Sequence changes in a minibinder against a Paenibacillus leucine-rich repeat protein

The target was a leucine-rich repeat domain-containing protein from Paenibacillus.

Target sequence: MSHRLDAMYNNHIKEIPDQLFLHDELEVLNYAGNEIEQLSENIGRLVHLRMLDLGHNRLKVLPESIGGLQGLDSFLYLSNWPSCQSIWAL

Starting minibinder sequence: MEWLRRLAENRLRRIPDDEVEVIVISREGVLLDDTISKSEALRVIDEIIEDLEKLMDQGGPPGVALEAGDGKPTPPEYNYYVKIRPRRQ

Backbone model:
């Protein structure tokens, strides 16, 4: 991948740092499998995003600024709240 | 969930044809795999939004994926997995 990727999946991250949103060149943002509970409206500044993976976090709501990400080819969102395993129905 | 509708609109705007291929997969299986108009695709998205909002009102965790790529379908871990792509030539 190019230097336009930030991938921090499968960690114990509770928030995406505000400084990340200054990097408007980002094309791939993968924070799947963390403990994120809130996402800043500043996500809308990442106008070059093509892929956004927020799966398996604790996000109950997403900021409306996500709708301004006009170039997204892949968007994944699954809230991993305590009862999420029953929804998977293995 | 107005952001989901806007993401779908953004995807549809990037496709020049007036009809698009739409695939909707739920935990019950494939709900839609057809070439439909852009307006019909948005109605499908609005129905998905309505159902997801009901799930959230009942305390359930929402899950949705919206993709444009040619990748293989994954097992349905989401309430809805939606693919919108150019119609087949």
């Amino acid at each position: 991948m190019s230097h336009r990727l930030d991938a921090m999946y499968n960690n114990h991250i509770k928030e995406i740092p505000d400084q990340l949103f200054l990097h408007d060149e980002l094309e791939v943002l993968n924070y799947a499998g963390n403990e994120i509970e809130q996402l800043s409206e500043n996500i809308g500044r990442l106008v070059h995003l093509r892929m956004l993976d927020l799966g398996h976090n604790r996000l109950k709501v997403l900021p409306e600024s996500i709708g301004g990400l006009q170039g997204l080819d892949s968007f994944l969102y699954l809230s991993n709240w305590p009862s999420c395993q029953s929804i998977w129905a293995l | 969930m107005e952001w989901l509708r806007r993401l779908a609109e953004n995807r549809l705007r990037r496709i020049p044809d007036d009809e698009v291929e739409v695939i909707v997969i739920s935990r019950e299986g494939v709900l839609l795999d057809d070439t439909i108009s852009k307006s019909e695709a948005l109605r499908v998205i609005d129905e998905i939004i309505e159902d997801l909002e009901k799930l959230m009102d009942q305390g359930g965790p929402p899950g949705v994926a919206l993709e444009a790529g040619d990748g293989k379908p994954t097992p349905p871990e989401y309430n809805y997995y939606v693919k919108i792509r150019p119609r087949r030539q």

All structures and outcomes described here were predicted computationally, and none was tested by experiment.

1. The first round changed the binder from E to F at position 67, and the modeled complex suggested looser binding than with the starting sequence. On the binder's third strand, E67 had both touched and hydrogen-bonded to target S74, whereas phenylalanine could only touch it. The lost bond may have been the cost, although binder A68 and Y78 also lost packing against target D73 and Y77, respectively. The starting design remained the parent sequence.

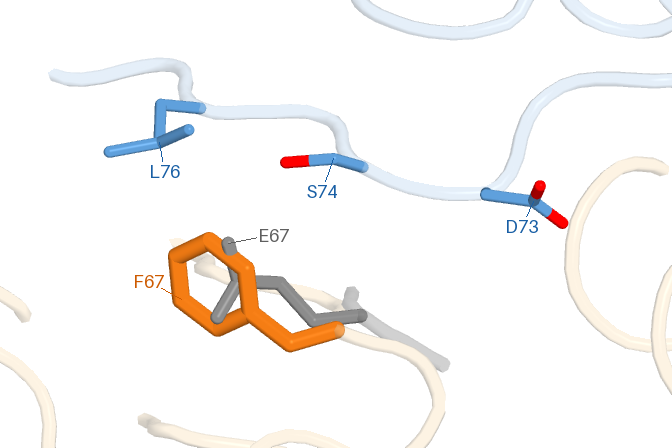
E to F at position 67 near target D73, S74 and L76, with the old side chain gray, the new one orange and target residues blue. Dashes in these pictures mark polar contacts in a single prediction; a bond that most other predictions lack is treated as absent in the text.

2. Swapping P for V at position 62 left an about equally good binder in the prediction. This loop residue kept its backbone hydrogen bond with target S79 but no longer rested against target Y77. Binder W3 also lost contact with target E64, and binder P61 with target S79. These losses appeared tolerable, but the change was not retained.

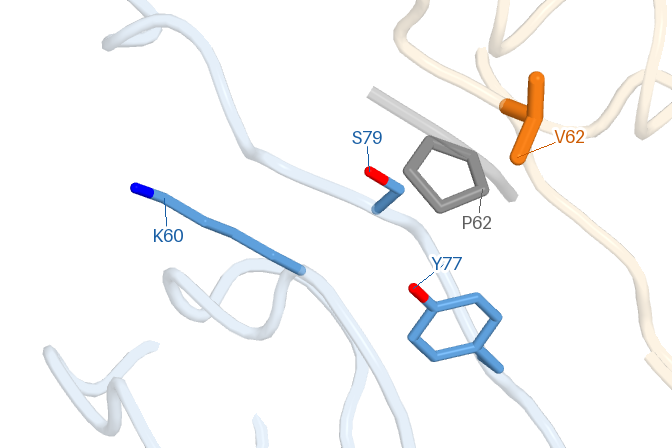
P to V at position 62, with target K60, Y77 and S79.

3. Together, W to D at position 3, G to W at position 63 and L to F at position 66 rendered the modeled binder far less sticky toward the target. Binder W3, on the first helix, had lain against target L62, E64, I66, F75 and Y77. On the third strand, G63 had grazed the target and L66 had paired with the backbone of target F75. The variant could not be placed reliably and was discarded. A carboxylate would plausibly suit that largely nonpolar patch poorly, but either bulkier strand residue could also have interfered.

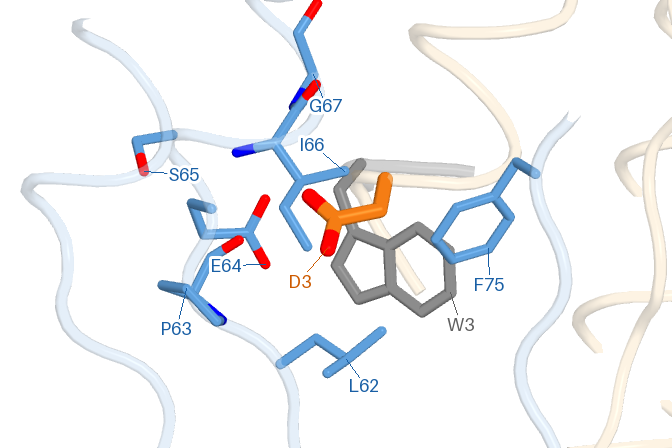
W to D at position 3, overlaid on the parent pose, with target residues including L62, E64, I66 and F75.

4. Given M to K at position 56, the binder was expected to bind worse, and the change was dropped. M56, on the second helix, had only brushed target K60. Repulsion between the lysines was conceivable, but the variant's position on the target was too uncertain to establish a cause.

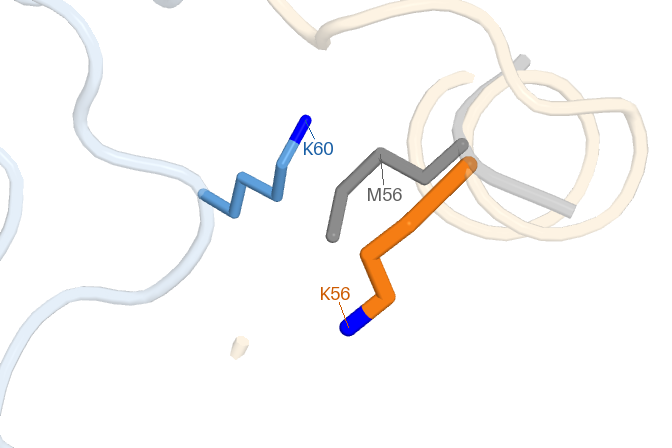
M to K at position 56, beside target K60.

5. With V to I at position 44, P to R at position 61 and P to Y at position 62, the model suggested essentially unchanged binding. Position 44, on the second helix, made no lasting target contact. In the binder loop, position 61 exchanged target S79 for N80 and W81, while Y62 lay against target Y77 and S79 and preserved the backbone bond. Binder Y78 lost target Y77. The loop thus seemed to accommodate larger side chains, and the parent sequence stood.

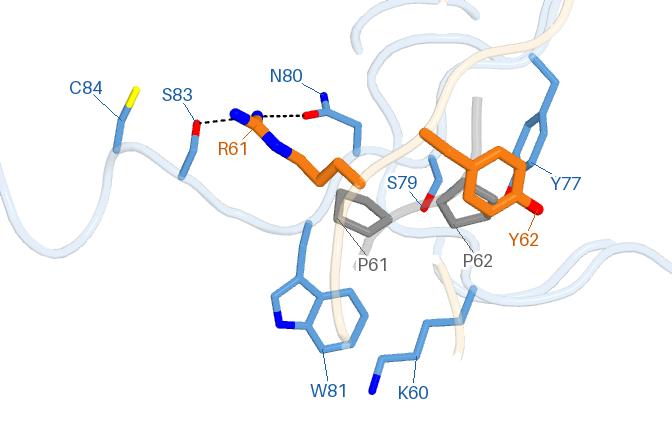
P to Y at position 62 and P to R at position 61, with target residues including Y77, S79, N80 and W81.

6. Introducing R to K at position 27, D to E at position 34 and E to Q at position 67 left a much weaker predicted binder. Of the original residues, only E67 had steadily engaged the target, at S74. No dependable complex emerged, so contacts could not explain why such conservative changes cost so much. None was kept.

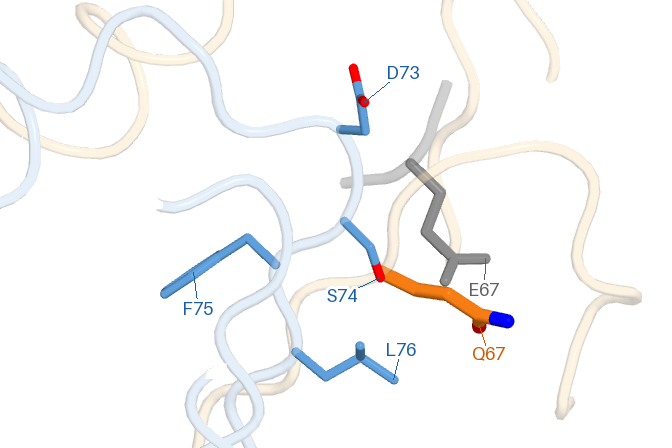
E to Q at position 67, overlaid on the parent pose, with target D73, S74, F75 and L76.

7. Changing R to M at position 11 made the binder stickier in the calculation. On the first helix, R11 had scarcely reached target D73, whereas methionine settled against it. Binder P76 gained contact with target L76, and binder A68 lost its packing on target D73. A flexible, uncharged side chain apparently fitted better here than an arginine that had formed no salt bridge. M11 entered the parent sequence.

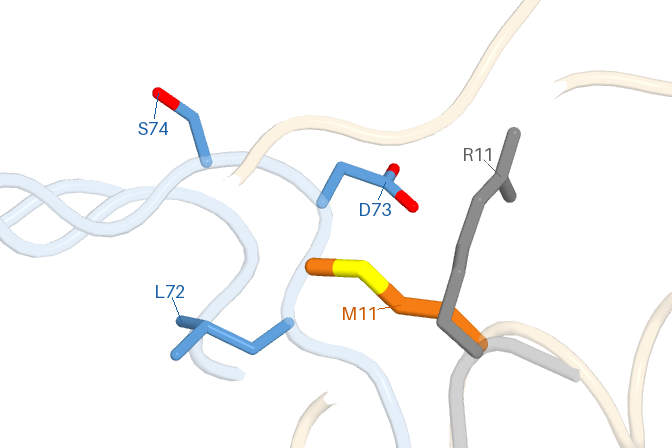
R to M at position 11, with target L72, D73 and S74.

8. With A to F at position 68, the binder was predicted to bind better, and this change too was carried forward. Both residues joined the third strand to target D73 through a backbone hydrogen bond. Binder R14 lost contacts with target Q70 and G71, and binder E67 lost its hydrogen bond to target S74. The contacts therefore did not account for the gain.

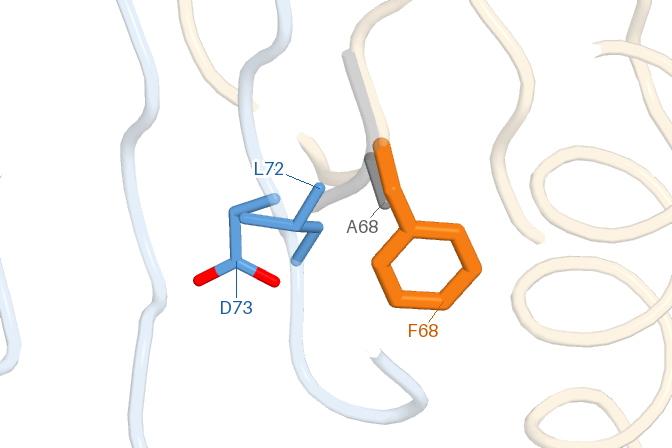
A to F at position 68, with target L72 and D73.

9. The modeled complex suggested that E to R at position 2, P to V at position 62 and E to F at position 67 together tightened binding. Position 2, on the first helix, still only skimmed target E64. Binder V62 gave up packing against target Y77 and S79 but added hydrogen bonding from its backbone to S79. Binder F67 reached target L76 as well as S74, and binder E77 gained a hydrogen bond to target H56 and contact with target L78. Unlike in round 1, E67 had no hydrogen bond left to lose, which may have made an aromatic ring beside leucine worthwhile. No single change could be credited, and all three joined the parent sequence.

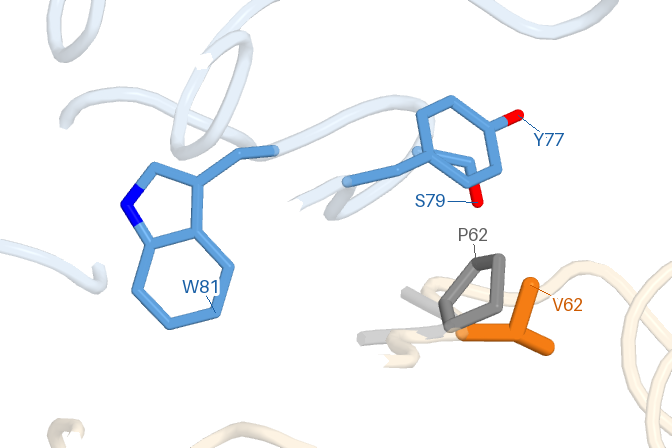
P to V at position 62, with target Y77, S79 and W81.

10. Combining M to R at position 11, V to L at position 22 and V to P at position 62 left a far weaker binder in the model. Position 11 lost target D73, and binder N10 lost its hydrogen bond to target L69. Binder P62 regained target Y77 but lacked the bond to target S79 that proline had made earlier. Position 22, on the first strand, stayed out of the interface. The losses presumably outweighed new packing between binder L66 and target F75, though the changes could not be judged separately. All were rejected.

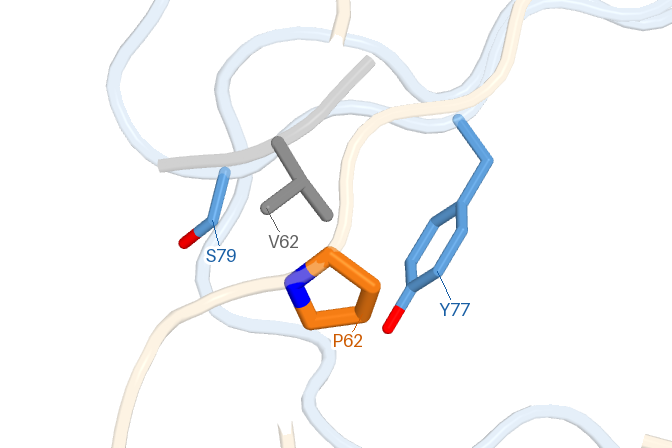
V to P at position 62, with target Y77 and S79.

11. On its own, W to L at position 3 rendered the modeled binder much less sticky. Leucine still touched target L62 and F75, but packing against target E64, I66 and Y77 disappeared, along with the backbone bond to E64. Binder N10 again lost its bond to target L69. Hydrophobicity alone seemed insufficient for a patch that the broad indole ring had spanned, and W3 was retained.

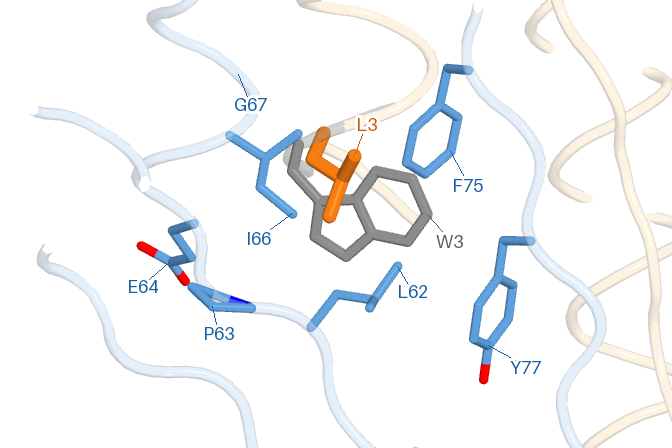
W to L at position 3, with target residues including L62, E64, I66, F75 and Y77.

12. Given W to K at position 3, R to G at position 14 and Y to N at position 78, the binder was expected to bind far worse. Besides the tryptophan, this removed the salt bridge from helical R14 to target D73 and the loop tyrosine that had covered target L76 and L78. Any of these losses could have mattered, but no trustworthy binding geometry was obtained. The parent sequence was kept.

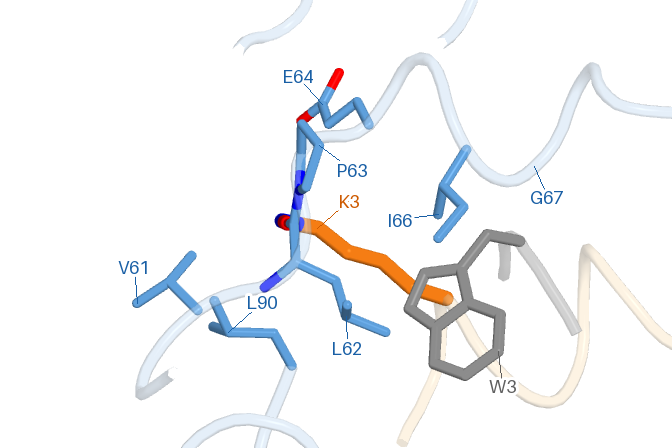
W to K at position 3, with target residues including L62, E64 and I66.

13. The model suggested that I to V at position 36 did not appreciably alter binding. Neither residue, on the second strand, made steady contact with the target, which probably explained why removing a little bulk mattered so little. The change was not adopted.

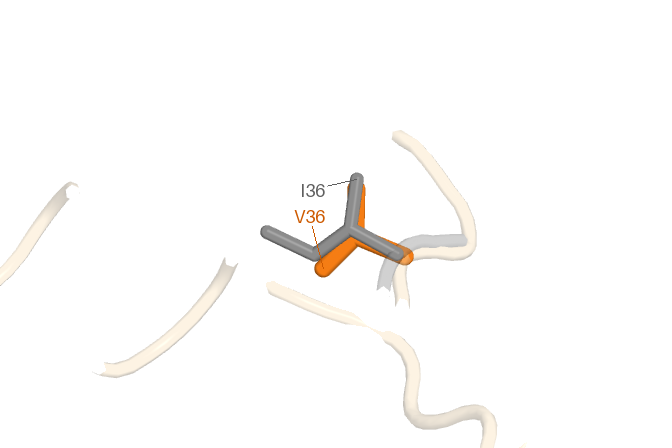
I to V at position 36, with no target residue close enough to be drawn.

14. Swapping D for E at position 70 left a binder of about equal predicted strength. The longer side chain preserved the charge in a loop position that had no persistent target contact before or after. The parent sequence kept D70.

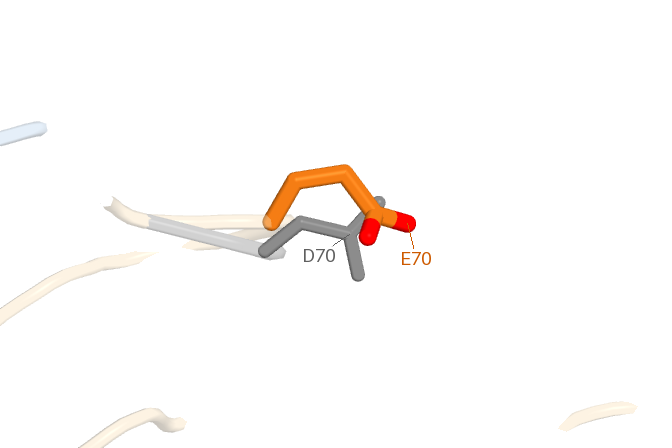
D to E at position 70, with no target residue near enough to appear.

15. In the calculation, T to I at position 74 made the binder neither noticeably more nor less sticky. This loop residue went from grazing target L76 to packing against it. The nonpolar pairing was chemically reasonable but perhaps redundant, since binder A65, F67 and Y78 already touched that leucine. It was not carried forward.

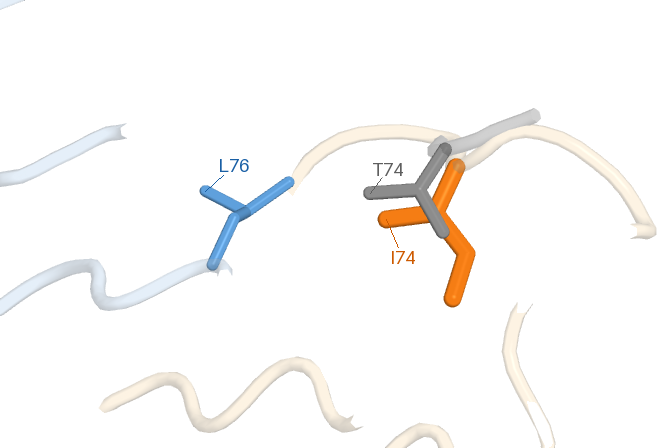
T to I at position 74, beside target L76.

16. With L to I at position 7, the binder was predicted to bind worse. On the first helix, isoleucine retained target I66, L72 and F75 but lost target G67. Although binder L4 gained target F75, binder W3 lost its hold on target E64, and binder N10 its bond to target L69. Branching nearer the backbone may have shifted how the helix sat, and leucine was kept.

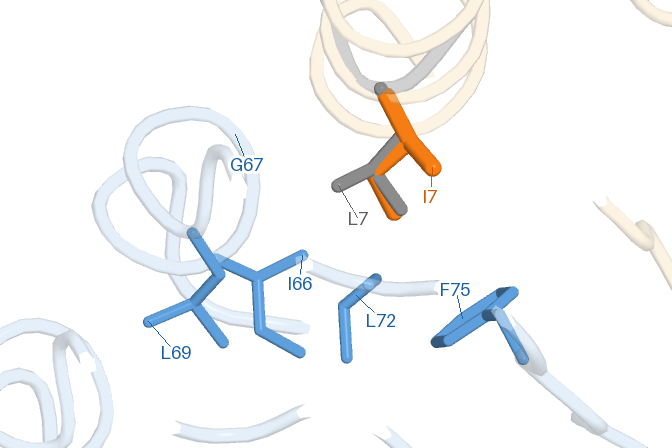
L to I at position 7, with target I66, G67, L69, L72 and F75.

The best design overall came from round 9 and was predicted to bind far better than the starting sequence. It carried E to R at position 2, R to M at position 11, P to V at position 62, E to F at position 67 and A to F at position 68.

Final sequence: MRWLRRLAENMLRRIPDDEVEVIVISREGVLLDDTISKSEALRVIDEIIEDLEKLMDQGGPVGVALFFGDGKPTPPEYNYYVKIRPRRQ

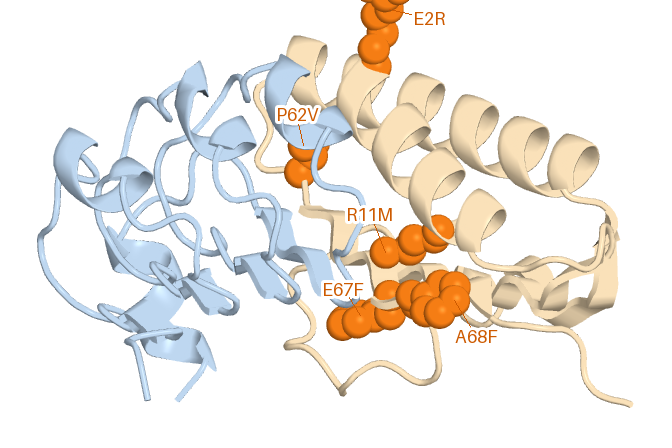
The whole final complex, with the target pale blue, the binder pale orange and side chains that differ from the start as orange spheres.

The predictions favored a binder that held this target with both a helix and a strand. On the helix, they favored a large aromatic side chain at position 3 and leucine at position 7, covering the nonpolar surface around target I66 and F75. Polar N10 bonded to the target backbone, and positively charged R14 paired with target D73, although neither was varied alone. Methionine was preferred to arginine at position 11.

Along the strand and its preceding loop, binder positions 62, 64, 66 and 68 made backbone hydrogen bonds with target S79, Y77, F75 and D73, respectively. Position 62 accepted proline, valine or tyrosine in designs that preserved its bond. Phenylalanine was favored at position 68, but at position 67 only in the company of other changes. Binder E77 and Y78 added a hydrogen bond to target H56 and aromatic packing over target L76 and L78.

The predictions disfavored smaller or charged residues at position 3, isoleucine at position 7 and lysine at position 56. Single conservative changes away from the interface brought no predicted benefit, and a combination of conservative changes was not necessarily harmless.